The target is Transportin-1 from Vitis vinifera.

Target sequence: MSVTSTRKPRIRDDIEKEDAFRGLCATVRANPSGALSSLVHMCKAIASWHHIRSEDLHNDICQVLKGFKQMLNNGAWEQCMSALEPPEKEKLLNYLI

Starting nanobody, numbered sequentially along its chain: QVQLQESGGGLVQPGGSLRLSCAASGSISDDYRMGWYRQAPGKQREPVAISTRHGGPRYAEPVKGRFTISRDNAQNKVYLQMNSLKPEDTAVYYCWLLDAKRNPDSWGQGTQVTVSS

Computed backbone of the complex, before any changes:
């Protein structure tokens, strides 16, 4: 009983999450170096989302992650990836190909 | 539930070819990704080739130009044609499916590919 009357369909919740990720991608594009301190948190958030239906958003996330991988040198990318749990890393690899 | 069954693995010499098959059965939505992952001993499972309903296939860099993913919708099968095989391609290969409405992913049992002299 308690959970109910304003609960939105699953599609609306997915749209809201996709909009949040679109905003995140735009913020990163505007200032990539400023976003580095949040990279692990961003990766964990992306990995926790099991399905992104929008192809353009999927591609945006791919570009953001590949861009960070290119920016990070001297083992920094690998260190970031090692901070992720193995299932999170596996999900993230889907965006790197 | 979706069930995935792989076949076509085996032992092959460097430079050889194999064709992996995956048969999908069960209830699958209209919006899904399918593909192939692989796992070499002691390494994390990694994506190899992904096909989507609305996009072209994507390939991991080490296999681009050598591997081709394709589908047979009449038989509900997905294939991985692997050409110019190298010893570093040795792994267990898994069929994978991500359905828009399902969580977690669906996986096959895996098929061993061994590339060795």
């Amino acid at each position: 009983m308690s959970v109910t009357s304003t609960r939105k369909p699953r599609i609306r919740d997915d749209i809201e999450k996709e909009d949040a990720f679109r905003g995140l991608c735009a913020t990163v594009r505007a200032n990539p170096s400023g976003a580095l301190s949040s990279l692990v948190h961003m990766c964990k958030a992306i990995a926790s989302w099991h399905h992104i239906r929008s192809e353009d958003l999927h591609n945006d996330i791919c570009q953001v992650l590949k861009g960070f991988k290119q920016m990070l040198n001297n083992g920094a990318w690998e260190q970031c990836m090692s901070a992720l749990e193995p299932p999170e890393k596996e999900k993230l690899l889907n965006y790197l190909i | 539930q979706v069930q995935l069954q792989e076949s076509g693995g085996g032992l092959v010499q460097p430079g050889g070819s194999l064709r992996l098959s995956c048969a999908a059965s069960g209830s699958i939505s209209d919006d899904y990704r399918m593909g192939w992952y692989r796992q070499a001993p002691g390494k994390q499972r990694e994506p190899v080739a992904i096909s989507t309903r609305h996009g072209g296939p994507r390939y991991a860099e080490p296999v681009k130009g050598r591997f081709t993913i394709s589908r047979d919708n009449a038989q509900n099968k997905v294939y991985l044609q692997m050409n110019s095989l190298k010893p570093e391609d040795t792994a267990v290969y898994y069929c994978w499916l991500l359905d828009a409405k399902r969580n977690p992913d669906s996986w096959g049992q895996g098929t061993q590919v061994t590339v060795s002299s």

All structures and binding outcomes described here were computed rather than measured.

Owing to R58Y+A100N, the first round's mutations, the predicted complex weakened. The binder's Arg58, in CDR2, had rested against the target's Ile97 and hydrogen-bonded to its backbone, despite a positively charged target neighbor, Lys66. Ala100, in CDR3, had leaned on the target's Arg53. The variant could not be placed reliably, so its contacts were unknown, and the starting design remained the running best.

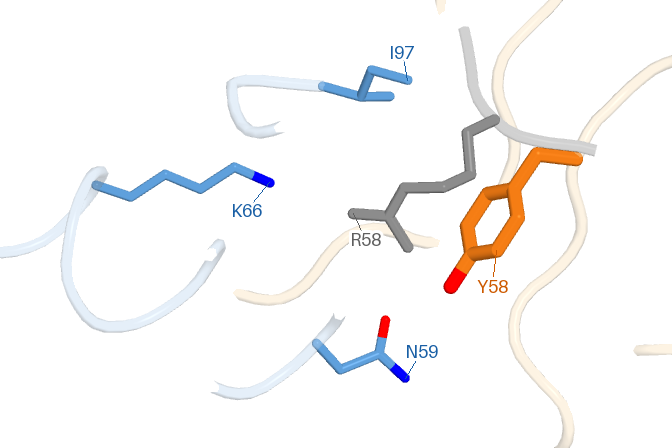
R58Y near the target's Asn59, Lys66 and Ile97, with the old side chain gray, the new one orange and target residues blue. Dashes in these pictures mark polar contacts in a single prediction; the text follows the consensus of the predictions, so the two can differ.

The verdict on R33E+G55E in round two was sharply reduced predicted binding. Arg33, in CDR1, had hydrogen-bonded to the backbone of the target's Ile52, while the binder's Gly55 only grazed the target's Glu55. No dependable binding mode emerged. Adding two negative charges near that target glutamate may have caused repulsion, and the pair was dropped.

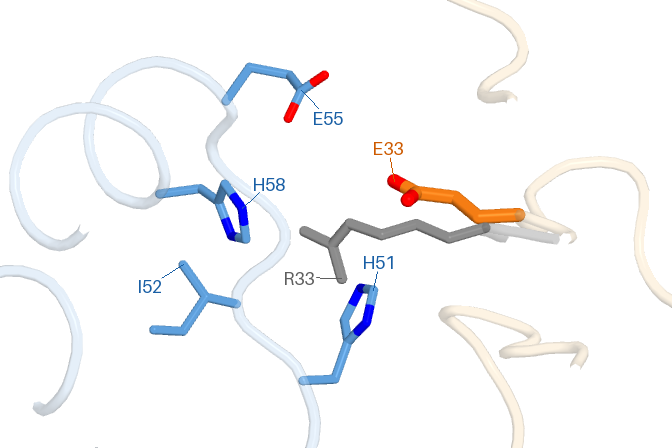
R33E, laid onto the earlier design's pose, beside the target's His51, Ile52, Glu55 and His58.

In round three, the I50G+A100P variant was predicted to lose much of its affinity. The binder's Ile50, in CDR2, had made a hydrophobic contact with the target's Ile97, which glycine has no side chain to reproduce. Proline replaced the alanine next to the target's Arg53. With the variant's position uncertain, neither mutation could be singled out.

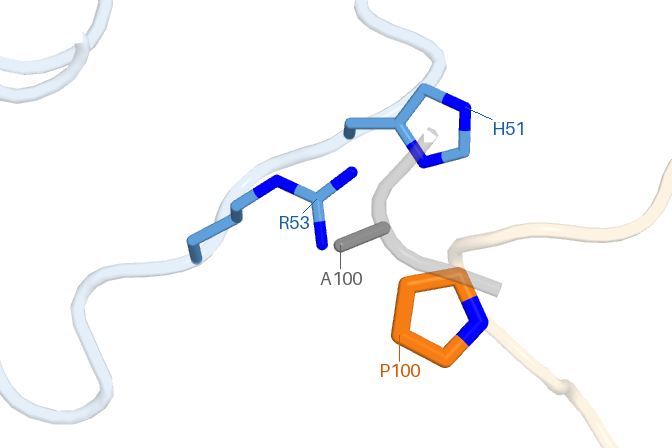
A100P with the target's His51 and Arg53.

Round four brought R58W+A100N, and modelled binding worsened greatly, again without a trustworthy arrangement of the two proteins. This variant differed from the first only at binder position 58, so tryptophan appeared to be tolerated less well than tyrosine. Its bulky rings may be a poor substitute for a flexible arginine reaching the backbone of the target's Ile97.

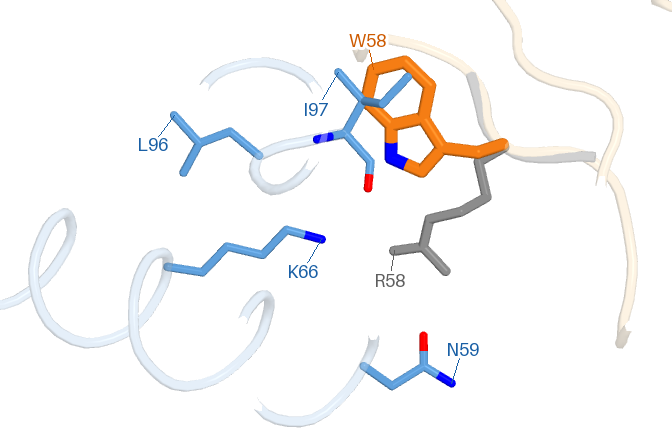
R58W, laid onto the earlier design's pose, near the target's Asn59, Lys66, Leu96 and Ile97.

With R58Y+Y59F in round five, the computed complex became far weaker. The binder's Tyr59, in CDR2, had only brushed the target's Ile97, and phenylalanine merely removed its hydroxyl. The model could not settle on a pose. Every variant lacking Arg58 had fared worse, suggesting that its hydrogen bond mattered more than any repulsion from the target's Lys66, though it was never changed alone.

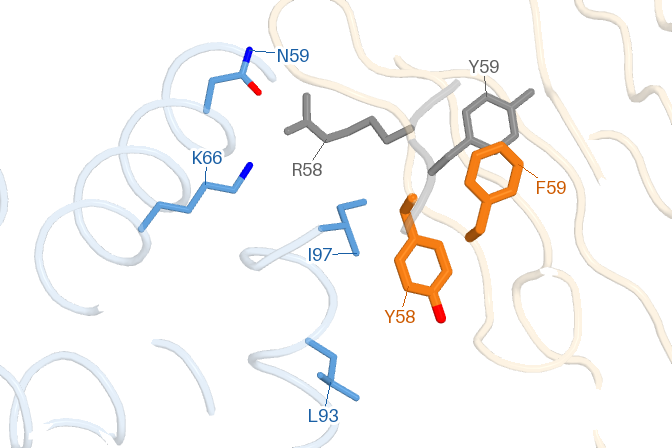
R58Y+Y59F with the target's Asn59, Lys66, Leu93 and Ile97.

For round six's Y59E+K101H, the verdict was lower predicted affinity. Tyr59 had been marginal at the interface, and Lys101, in CDR3, had no consistent partner on the target. Those contacts did not explain the loss, and the variant's placement was too uncertain to help.

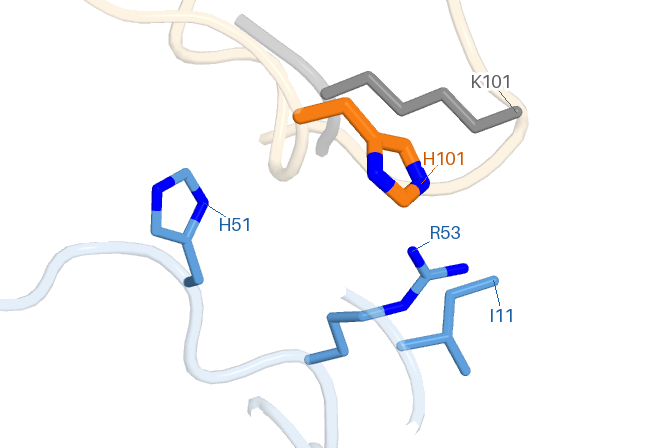
K101H near the target's Ile11, His51 and Arg53.

The L98K+D105F variant of round seven was expected to bind far more weakly. In CDR3, Leu98 had skimmed the target's His50 and His51, while Asp105 formed a salt bridge with its Lys91. The mutations removed that acid and introduced a positive charge nearby, plausibly an unwelcome combination for the target's lysine. No reliable pose was found, and the starting design still stood.

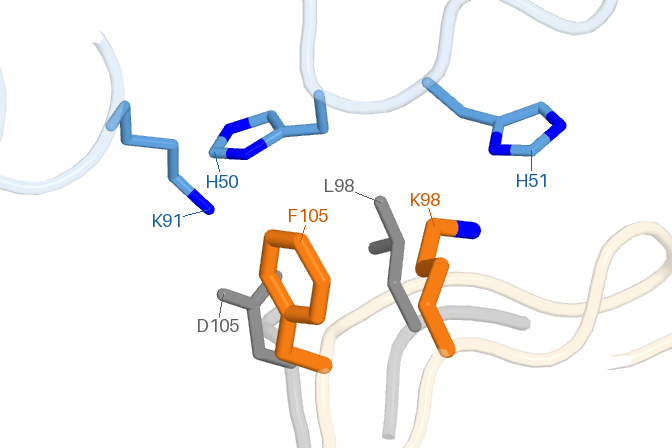
L98K+D105F, laid onto the earlier design's pose, with the target's His50, His51 and Lys91.

Round eight paired L98E+A100P, and predicted binding improved greatly. Where leucine had hardly made contact, Glu98 lay against the target's His50 and His51, hydrogen-bonded to His51 and formed a salt bridge with Lys91. Pro100 rested on the target's His51, whereas alanine had touched its Arg53. Elsewhere, the binder's Arg33 gained a hydrogen bond to His51, and its Ile50 and Arg58 both reached the target's Asn94.

An acid seemed well suited to this pocket of histidines and lysine, and proline may have stiffened CDR3, although their contributions were not separated. Proline's presence here also cast suspicion on I50G in round three. This variant became the running best.

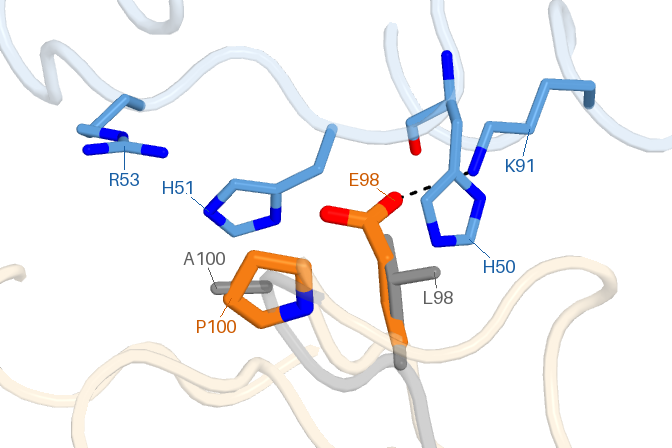
L98E+A100P among the target's His50, His51, Arg53 and Lys91.

Owing to N103E+D105T in round nine, the modelled complex weakened considerably. In CDR3, Glu103 kept asparagine's contact with the target's His50 and added a hydrogen bond to His51, but Thr105 gave up the salt bridge to Lys91 and only grazed His50. The binder's Arg33 and Glu98 both lost their hydrogen bonds to His51, and Arg58 lost its bond to the target's Asn94. The new contact apparently could not make up for the disrupted network.

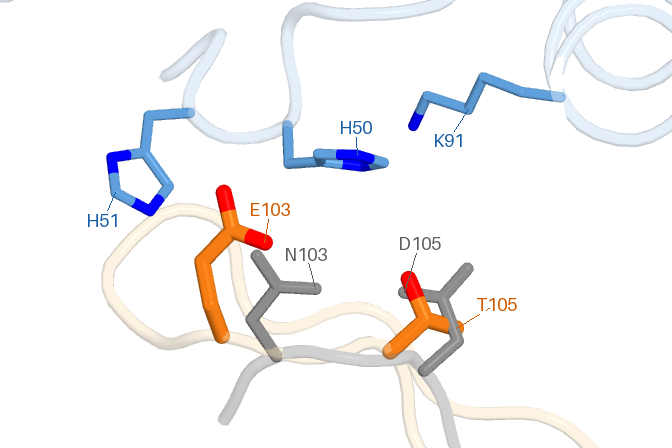
N103E+D105T with the target's His50, His51 and Lys91.

The verdict on round ten's R33F+E98T was a steep fall in predicted binding. In the running best, Arg33 hydrogen-bonded to the target's His51 and the backbone of Ile52, paired with Glu55 and lay against His58. Glu98 held the target's two loop histidines and Lys91. Phenylalanine offers no side-chain hydrogen bonds, and threonine is short and uncharged, so two anchors probably went at once. The variant had no well-defined position on the target.

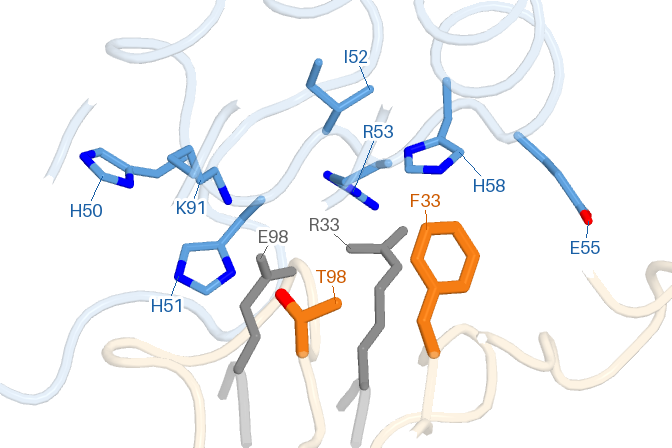
R33F+E98T with the target's His50, His51, Ile52, Arg53, Glu55, His58 and Lys91.

In round eleven, the R53P+K101N variant was predicted to gain affinity. Neither the binder's Arg53, in CDR2, nor its Lys101 had held a lasting contact. Pro53 now sat against the target's Glu55, and Asn101 lightly touched its Arg10. New hydrogen bonds joined the binder's Tyr37 and Arg58 to the backbones of the target's Glu90 and Ile97, respectively, and the backbone of Pro100 to the target's Arg53. The binder's Asp99 and Asn103 let go of His50.

Replacing two long, idle side chains may have let the loops seat better, though neither mutation was tested alone. Both were carried into the new running best.

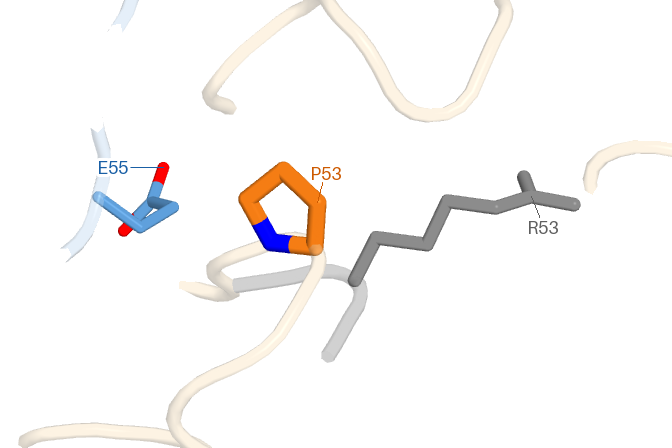
R53P beside the target's Glu55.

Round twelve introduced R102N+N103E, and computed binding worsened. Arg102, in CDR3, had formed a salt bridge with the target's Asp14, hydrogen-bonded to the backbone of Arg10 and lain against both Arg10 and His50. Asn102 managed only a backbone hydrogen bond to His50, which Glu103 also touched. The binder's Asp31 gained a salt bridge with the target's Arg53, but Tyr37 and Pro53 lost contacts. Arginine's reach and charge seemed useful even beside another arginine.

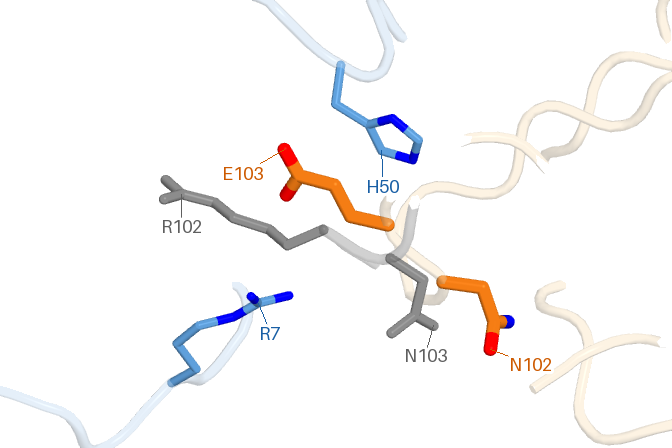
R102N+N103E near the target's Arg7 and His50, with the old binder laid onto the new pose.

With N103E+P104E in round thirteen, the predicted complex lost strength. Neither CDR3 position had been engaging the target consistently. Glu103 made a backbone hydrogen bond to the target's His50, while Glu104 found no partner. Meanwhile, Arg102 lost its salt bridge to the target's Asp14, and Tyr37 and Arg58 each lost a hydrogen bond to the target's backbone. The added acids, or the missing proline, may have unsettled the loop.

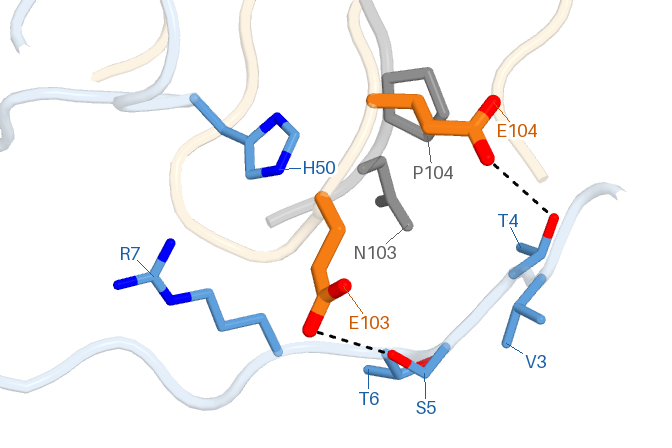
N103E+P104E with the target's Val3 through Arg7 and His50.

The verdict on P104E+D105T in round fourteen was much poorer predicted binding. Neither new residue held on to the target, and the salt bridge from position 105 to its Lys91 disappeared. The binder's Arg33 also lost its bond to His51, Tyr37 its bond to Glu90, and Glu98 its contact with His50. Since P104E had accompanied a smaller loss in the previous round, removing Asp105 was the likelier main cause.

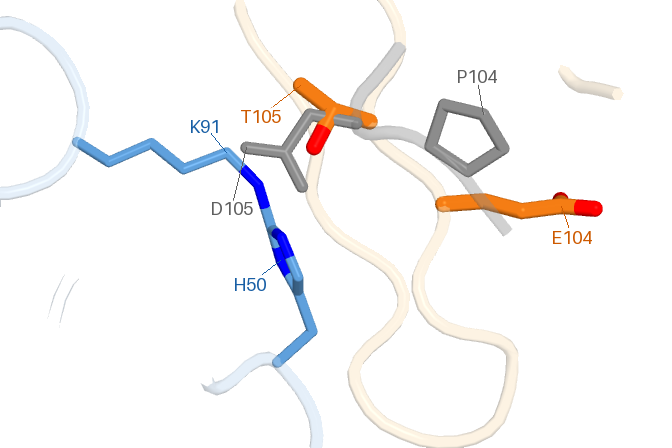
P104E+D105T with the target's His50 and Lys91.

Round fifteen's P57L+N103E variant was expected to lose affinity. Binder positions 57, in CDR2, and 103 stayed clear of steady contact both before and after. Arg58 gained a hydrogen bond to the target's Asn59 but lost the one to Asn94, while Arg33 and Tyr37 lost theirs to His51 and Glu90. Any effect was presumably indirect, perhaps through loop shape.

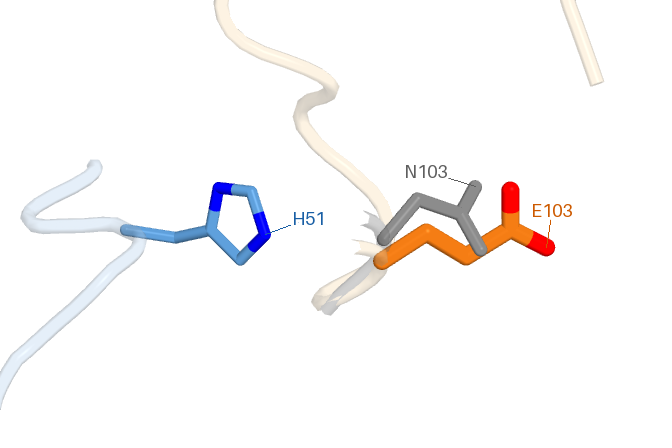
N103E near the target's His51.

Round sixteen combined R102N+P104E, and modelled binding declined. Both new residues merely brushed the target's His50, and the links from position 102 to its Arg10 and Asp14 were gone. The hydrogen bonds that Tyr37, Arg58 and Pro100 had gained in round eleven vanished too. As in round twelve, asparagine seemed a poor stand-in for the long, charged arginine.

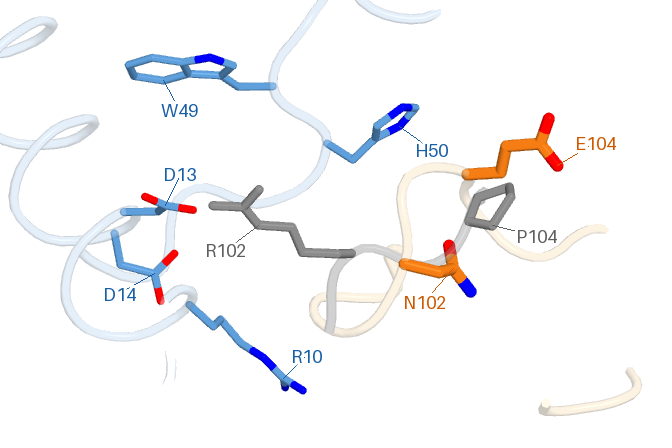
R102N+P104E with the target's Arg10, Asp13, Asp14, Trp49 and His50.

The best design overall was therefore that of round eleven, carrying R53P+L98E+A100P+K101N. It was predicted to bind far better than the starting nanobody, with a confidently modelled interface.

Final sequence: QVQLQESGGGLVQPGGSLRLSCAASGSISDDYRMGWYRQAPGKQREPVAISTPHGGPRYAEPVKGRFTISRDNAQNKVYLQMNSLKPEDTAVYYCWLEDPNRNPDSWGQGTQVTVSS

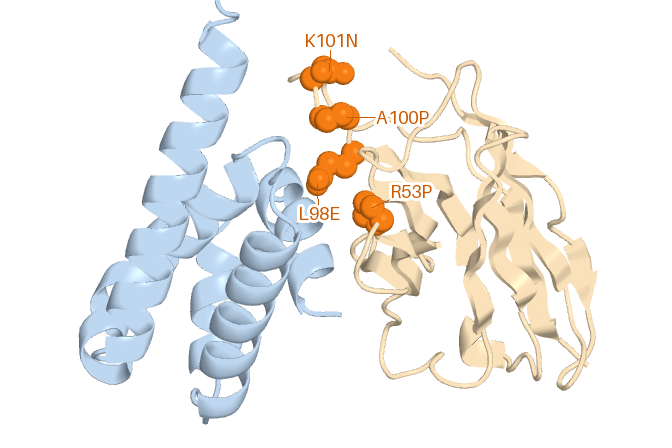
The whole final complex, with the target pale blue, the binder pale orange and side chains that differ from the start as orange spheres.

For this target, the predictions favored well-placed charges around the loop from His50 to Arg53. They pointed to acids at binder positions 98 and 105, both facing the target's Lys91, with Glu98 also engaging its His50 and His51. They favored arginine at 33 for the target's His51, Ile52 and Glu55, at 58 for the backbones of its Asn94 and Ile97, and at 102 for its Arg10 and Asp14. Compact prolines at binder positions 53 and 100 fitted against the target's Glu55 and His51. The binder's Pro47 and Ile50 supplied hydrophobic cover around the target's Ile97, while its framework residues Tyr37, Arg45 and Trp107 surrounded the target's Glu90.

Because mutations came in pairs, the warnings apply to combinations more firmly than to single residues. The predictions argued against aromatics at binder positions 33 and 58, glycine at 50, any loss of the acids at 98 and 105, and shortening Arg102. They also disfavored extra glutamates at 103 and 104, even where these made a new contact, since established bonds elsewhere were lost each time.